# Side-chain changes in a minibinder for human DnaJ homolog subfamily A member 3

The target sequence, from human DnaJ homolog subfamily A member 3: GSSGSSGDYYQILGVPRNASQKEIKKAYYQLAKKYHPDTNKDDPKAKEKFSQLAEAYEVLSDEVKRKQYDAYGSGPSSG

The starting binder, a minibinder of 89 residues: SMAADDVLRALAKLARMSAELEAEVRRAKRRGASRRRIRRFGRRGERYARELRHLMREARRHPEMRDADMVNIDAVISTLRDIDRLVRQ

Co-folded model of the target and the binder:
Amino acid sequence: GSSGSSGDYYQILGVPRNASQKEIKKAYYQLAKKYHPDTNKDDPKAKEKFSQLAEAYEVLSDEVKRKQYDAYGSGPSSG
Amino acid sequence: SMAADDVLRALAKLARMSAELEAEVRRAKRRGASRRRIRRFGRRGERYARELRHLMREARRHPEMRDADMVNIDAVISTLRDIDRLVRQ
């Protein structure tokens, strides 16, 4: 099977790993508009995609969370 | 006062939290949860609605961000309305 990373927030937003905060914000806006549930009513995957985009943005737009994510790859805090 | 990026981030977070709450309510109703437990979900929804009103006031200070903010605001409103309906059933 494929060994590619699934759930990589940079891949989800379609930005490089060195993307600026401005670039991350623009990518989130474009994708959130594209996959908005109201504009994709016949696509049940749009709601799931929208949630994935929001999660990626929440982590990557927060410099503290981004630094932690970059350091650990993709693991959530075990808390 | 919040900066424009902070408002957008907070709205995106609220949209995700609202979607998660809806899923929790649907799961709880399927499992026959008590009226007391369903009311607790309703109170969480009310807190999210108050946060949305706060963020909408902050968003008015950044009209250049209106289109991006409205994507998230509309999603939250729709989701919280669905939650309220589920709680009242």

Let's begin with the site, a mostly helical surface. The target offered aromatic side chains at Y28, Y29, F50 and Y57, positive charges at K25, K33 and K47, negative charges at E55 and E58, and a loop histidine, H36. The binder faced it mainly with helices 1 and 3.

Every structure and outcome here was computed, and none was measured at the bench. Each mutant was compared with the parent sequence, meaning the best design up to that point.

## R to K at position 9

Here's the takeaway for R to K at position 9: predicted binding deteriorated. On helix 1, the binder's R9 had hydrogen-bonded to both the backbone and the side chain of the target's S61. With lysine, the binder could not be placed reliably. Lysine kept the charge, so arginine's reach and branched hydrogen-bonding group probably mattered. The mutation was dropped.

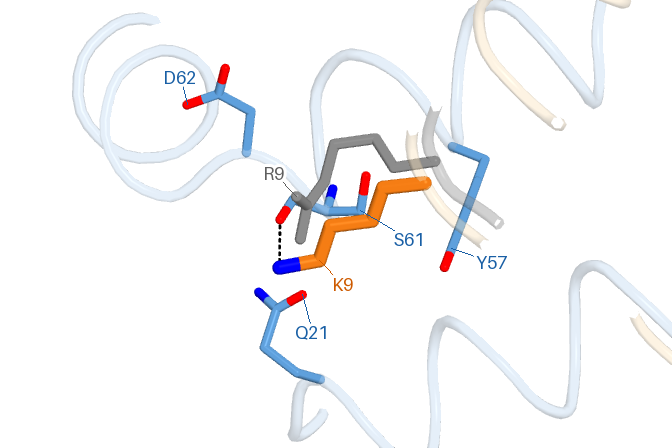
R to K at position 9, with the old side chain in gray, the new one in orange, and target residues Q21, Y57, S61 and D62 in blue. Only one of the repeated predictions is pictured each time, with dashes for its possible hydrogen bonds; some don't hold up in repeat predictions, and the text doesn't count them.

## R to Q at position 9

R to Q at position 9 was evaluated for its effect on binding, and the computed call was unfavorable. Glutamine can donate hydrogen bonds, but it is neutral and shorter than arginine, and perhaps could not reach the target's S61. The complex was too uncertain to check that idea, and the binder kept R9.

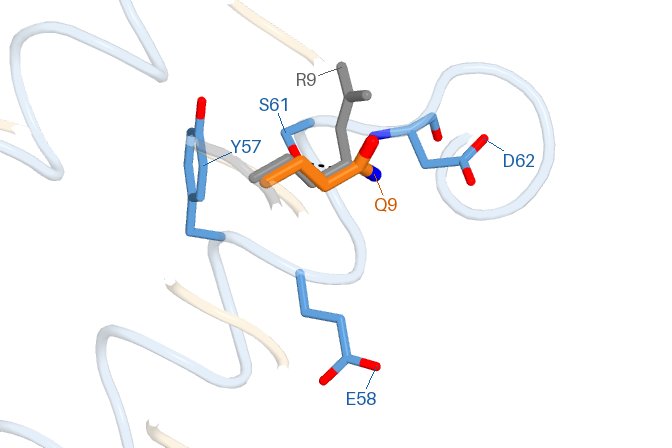
R to Q at position 9, near the target's Y57, E58, S61 and D62.

## R to E at position 9 and D to N at position 67

The mutant with R to E at position 9 and D to N at position 67 was predicted to engage the target far less strongly than the parent sequence did. The binder's D67, on helix 3, had rested against the target's Y29, while the arginine had held the target's S61. No dependable arrangement emerged afterward. A negative charge near the target's E58 and D62 was a plausible cause, though either mutation could have contributed. Neither was kept.

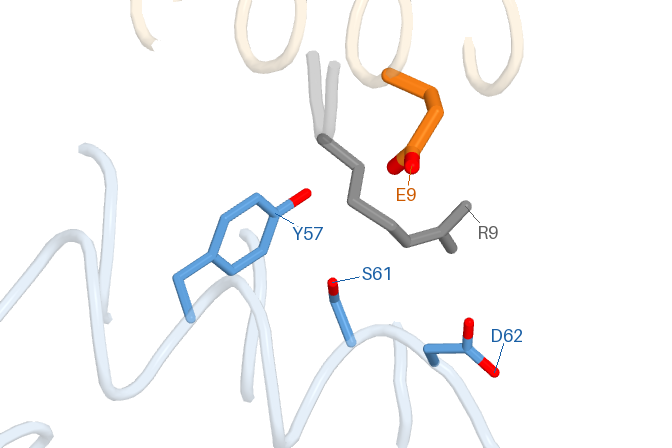
R to E at position 9, beside the target's Y57, S61 and D62.

## D to L at position 69

With D to L at position 69, predicted affinity for the target increased greatly. Notice that neither side chain at this helix 3 position made a persistent contact with the target, so the contacts did not explain the gain. Leucine favors helices more than aspartate does, and it may have steadied the binder's own fold. This mutant became the parent sequence.

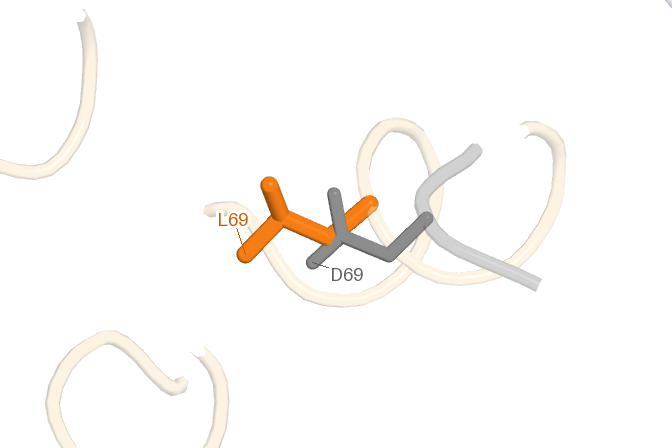
D to L at position 69, with no target residue near enough to be drawn.

## R to I at position 9 and K to Y at position 13

Taken together, R to I at position 9 and K to Y at position 13 gave a mutant expected to bind far less tightly than the parent sequence. The arginine had bonded to the target's S61 and leaned against its D62, and the lysine had lain along its E58. The mutant's placement was unresolved. Removing positive charge opposite this acidic patch probably hurt, and both mutations were discarded.

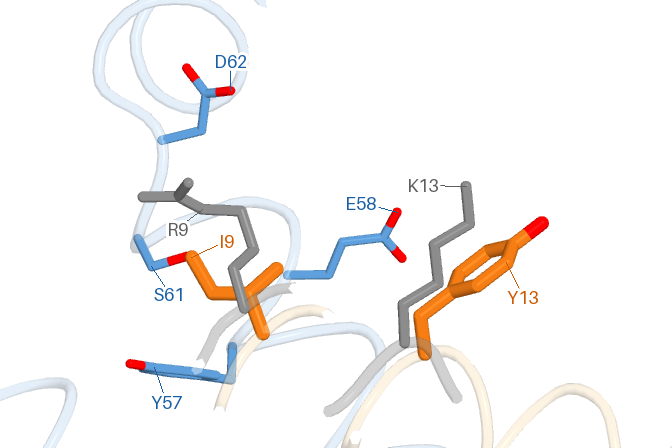
R to I at position 9 and K to Y at position 13, with the target's Y57, E58, S61 and D62.

## V to E at position 71

The takeaway for V to E at position 71 was that modelled binding deteriorated sharply. From helix 3, the valine had nestled among the target's Y29, A32 and K33. Glutamate still touched the target's K33 and hydrogen-bonded to its H36, but lost Y29 and A32. Those polar bonds apparently could not repay the loss of a snug nonpolar fit, and valine stayed.

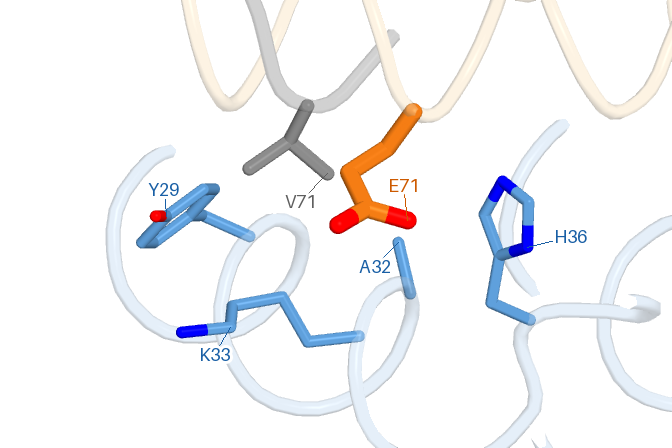
V to E at position 71, among the target's Y29, A32, K33 and H36.

## D to F at position 5

For D to F at position 5, the call on predicted binding was strongly unfavorable. The aspartate, early in helix 1, had formed a salt bridge with the target's K25, and the mutant had no trustworthy bound structure. Phenylalanine cannot pair with a lysine in that way, so the lost charge, the added bulk or both may have been responsible. The binder retained D5.

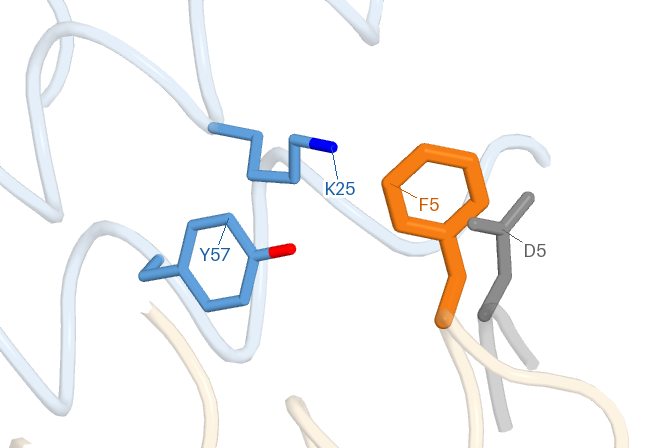
D to F at position 5, next to the target's K25 and Y57.

## R to S at position 9 and V to F at position 71

With R to S at position 9 and V to F at position 71, the modelled binder engaged the target much more weakly than the parent sequence did. Its position on the target was uncertain. Serine was probably too short to replace arginine at the target's S61 and D62, and phenylalanine may have crowded valine's niche by the target's A32. The effects could not be separated, and neither mutation went forward.

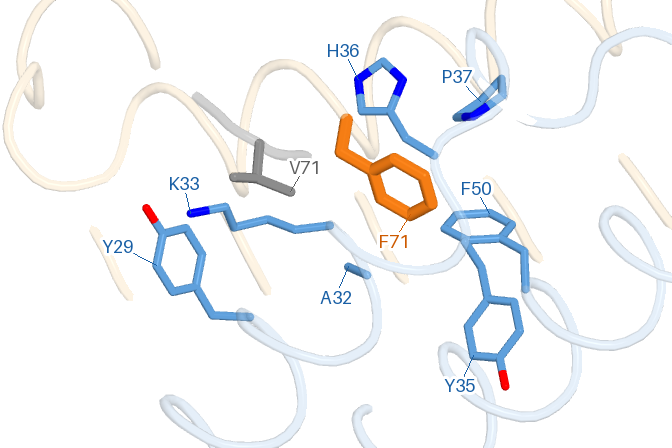
V to F at position 71, with target residues including Y29, A32, K33, H36 and F50.

## A to N at position 19 and N to I at position 72

After A to N at position 19 and N to I at position 72, predicted affinity was roughly maintained. On helix 1, the new asparagine hydrogen-bonded to the target's S51, which alanine had only grazed. On helix 3, isoleucine stayed against the target's Y28 but gave up the hydrogen bond to it. Elsewhere, the binder's L8 met the target's Y28, and the binder's D67 left the target's Y29. Gains and losses may have cancelled, and the parent sequence stood.

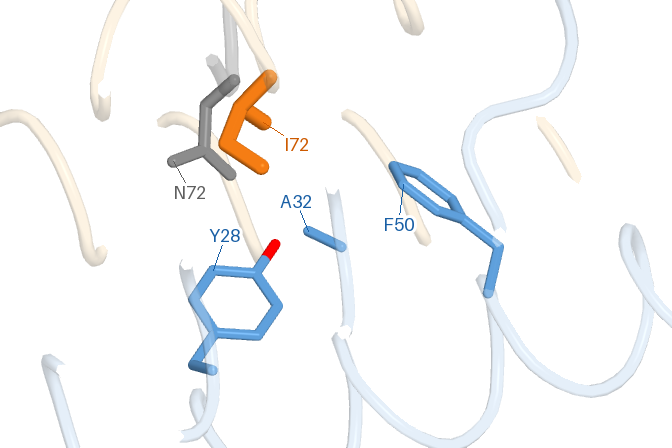
N to I at position 72, facing the target's Y28, A32 and F50.

## A to G at position 15

Taken alone, A to G at position 15 gave a mutant expected to bind about as tightly as the parent sequence. This helix 1 alanine had just brushed the target's F50, and glycine made no lasting contact. The methyl group seemed to contribute little, but the mutation offered no clear gain and was not adopted.

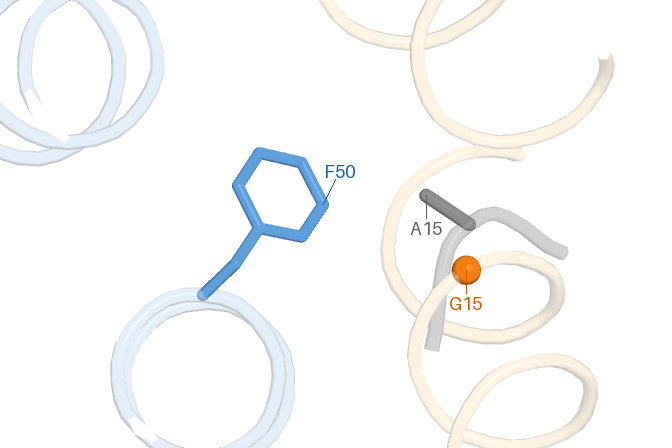
A to G at position 15, opposite the target's F50.

## K to N at position 13

Here's the takeaway for K to N at position 13: computed binding deteriorated. Asparagine touched the target's E58, as lysine had. However, the binder's R16 lost its salt bridge to that glutamate, and the binder's E20 came close to the like-charged E55 of the target. The lysine may therefore have helped the local charge balance, and it was retained.

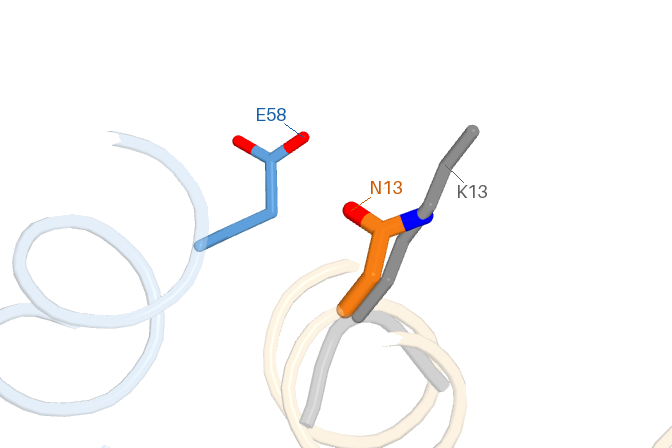
K to N at position 13, alongside the target's E58.

## D to G at position 67 and A to Y at position 68

D to G at position 67 and A to Y at position 68 were evaluated together, and the predicted effect on binding was favorable. Glycine largely gave up aspartate's contact with the target's Y29. Next door on helix 3, where alanine had hardly reached that ring, tyrosine settled against both it and the target's K25. The broad aromatic surface offered a plausible explanation, although neither mutation was tested alone. Both entered the parent sequence.

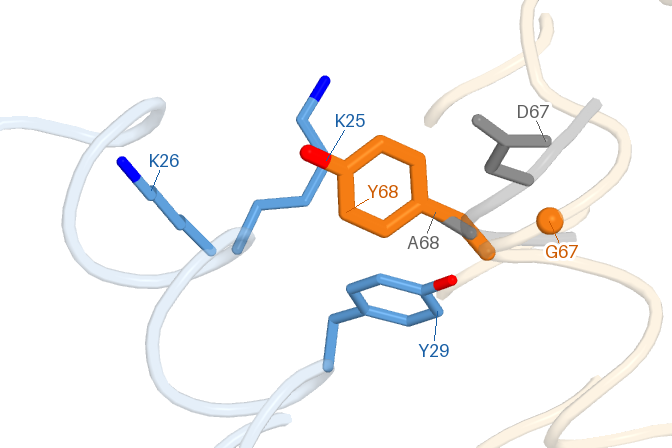
A to Y at position 68 and D to G at position 67, with the target's K25, K26 and Y29.

## A to M at position 12 and E to Q at position 22

The mutant with A to M at position 12 and E to Q at position 22 was predicted to engage the target far less strongly than the parent sequence did. On helix 1, alanine had fitted against the target's Y28, and glutamate had made a salt bridge with its K47. The new contacts could not be read with confidence. Methionine may have been too large, and neutral glutamine could not preserve the charge pair. Both were set aside.

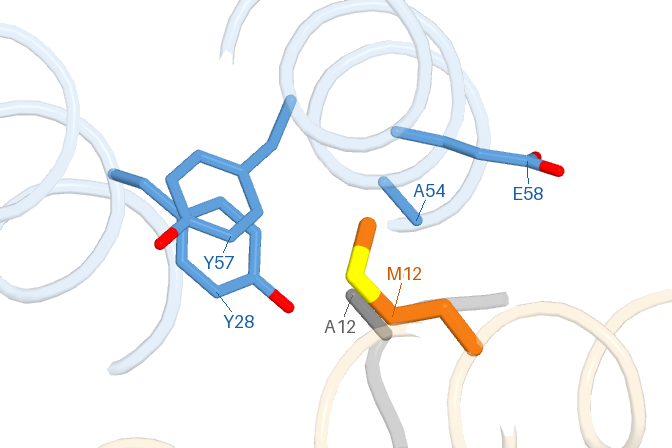
A to M at position 12, near the target's Y28, A54, Y57 and E58.

## L to V at position 8 and E to V at position 22

With L to V at position 8 and E to V at position 22, computed affinity decreased steeply. The helix 1 leucine had spanned the target's K25 and Y57, whereas the shorter valine reached only Y57. At position 22, the salt bridge to the target's K47 vanished, and the binder's A12 also lost touch with the target's Y28. Helix 1 seemed to have loosened along its length, and neither mutation was kept.

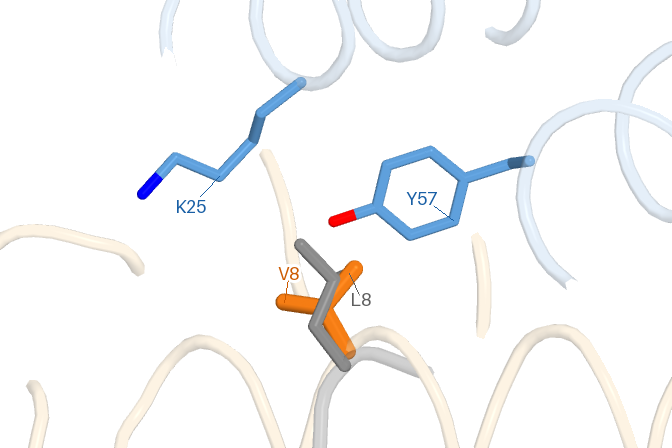
L to V at position 8, by the target's K25 and Y57.

## A to L at position 19

Taken alone, A to L at position 19 gave a mutant expected to bind more tightly than the parent sequence. Alanine had made only glancing contact with the target's S51, while leucine lay against its K47 and F50. The larger side chain probably filled space beside the aromatic ring and the lysine's hydrocarbon stem. This mutation was carried forward.

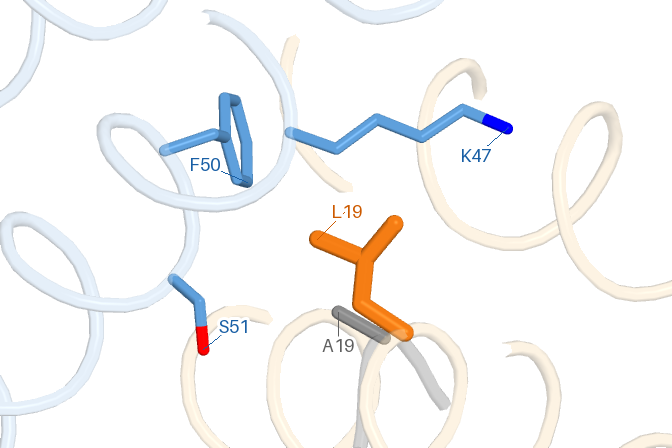
A to L at position 19, with the target's K47, F50 and S51.

## D to T at position 74 and S to K at position 78

The takeaway for D to T at position 74 and S to K at position 78 was that predicted binding held about steady. On helix 3, the aspartate had skimmed the target's H36 and D38, and threonine formed a hydrogen bond to that histidine. Lysine exchanged serine's hydrogen bond to the target's D38 for contact with its P37. This looked like an even trade, and the parent sequence was unchanged.

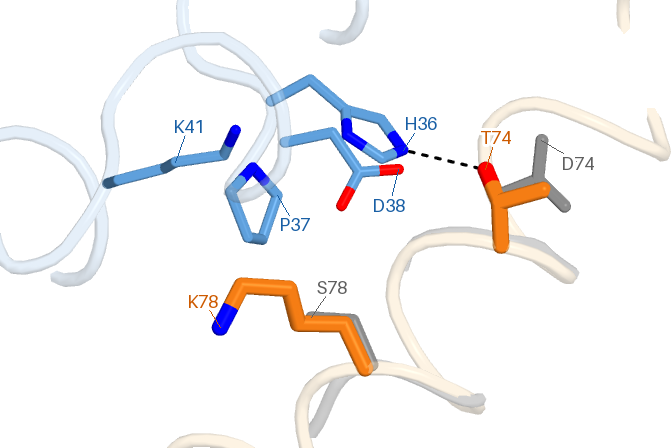
S to K at position 78 and D to T at position 74, near the target's H36, P37, D38 and K41.

## M to E at position 65

For M to E at position 65, the computed call on binding was neutral. From a binder loop, methionine had rested against the target's K25, and glutamate formed a salt bridge with it instead. Charged groups give up favorable interactions with water when they pair, which may explain the lack of benefit. Methionine remained.

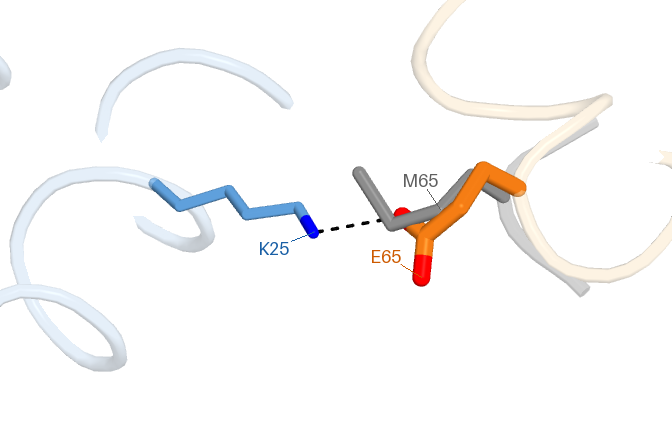
M to E at position 65, beside the target's K25.

## D to E at position 82

The mutant with D to E at position 82 was predicted to engage the target about as strongly as the parent sequence did. The helix 3 aspartate had formed a salt bridge with the target's K47, while the longer glutamate found no consistent partner. That bridge appeared dispensable, perhaps because the binder's E22 also paired with the same lysine. The mutation was not taken up.

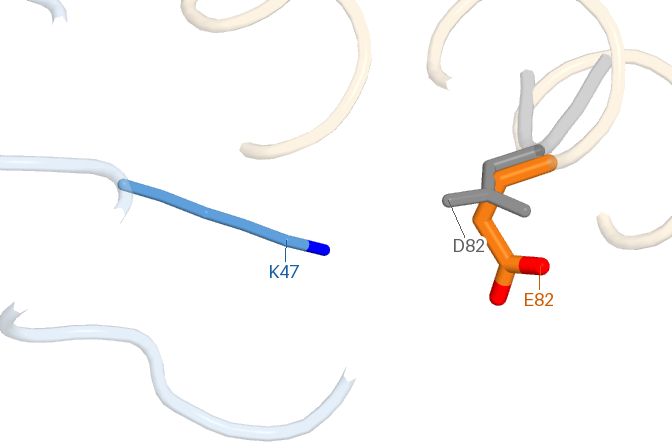
D to E at position 82, with the target's K47.

## The design with L19, G67, Y68 and L69

The best design overall: SMAADDVLRALAKLARMSLELEAEVRRAKRRGASRRRIRRFGRRGERYARELRHLMREARRHPEMRGYLMVNIDAVISTLRDIDRLVRQ

It carried A to L at position 19, D to G at position 67, A to Y at position 68 and D to L at position 69. Its predicted binding was far better than that of the starting binder, and its interface was modelled with confidence.

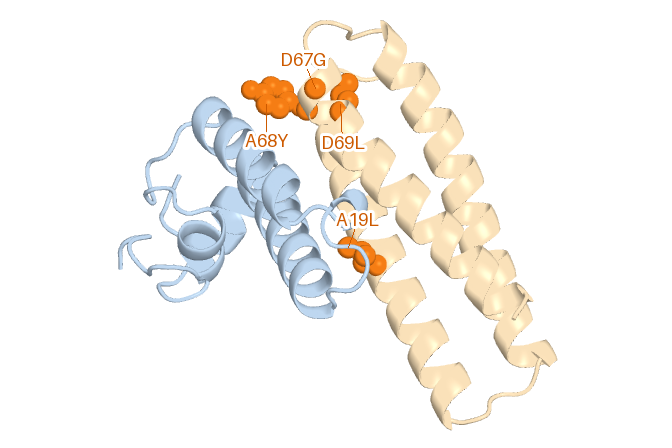
The whole final complex, with the target in pale blue, the binder in pale orange, and side chains that differ from the start as orange spheres.

So what did this target want from a binder? Along binder helix 1, the predictions favored aspartate at position 5 for the target's K25, arginine at position 9 for its S61 and D62, and positive side chains at positions 13 and 16 opposite its E58. They also favored leucine at position 19, against the target's K47 and F50. The binder's L8, small A12 and acidic E22 looked worth preserving, although they were changed only in pairs.

Along binder helix 3, the predictions favored a compact, nonpolar valine at position 71 for the target's Y29, A32 and K33, and tyrosine at position 68, introduced with glycine at 67, for its K25 and Y29. Leucine at position 69 helped greatly without any steady target contact. Binder positions 15, 65, 72, 74, 78 and 82 tolerated the substitutions tried.

The predictions argued against replacing the binder's R9, even with lysine, and against asparagine at position 13, a bulky aromatic at position 5 or a negative charge at position 71. They also cautioned against trusting a new hydrogen bond or salt bridge on sight, since several mutants formed such bonds with no gain in predicted binding.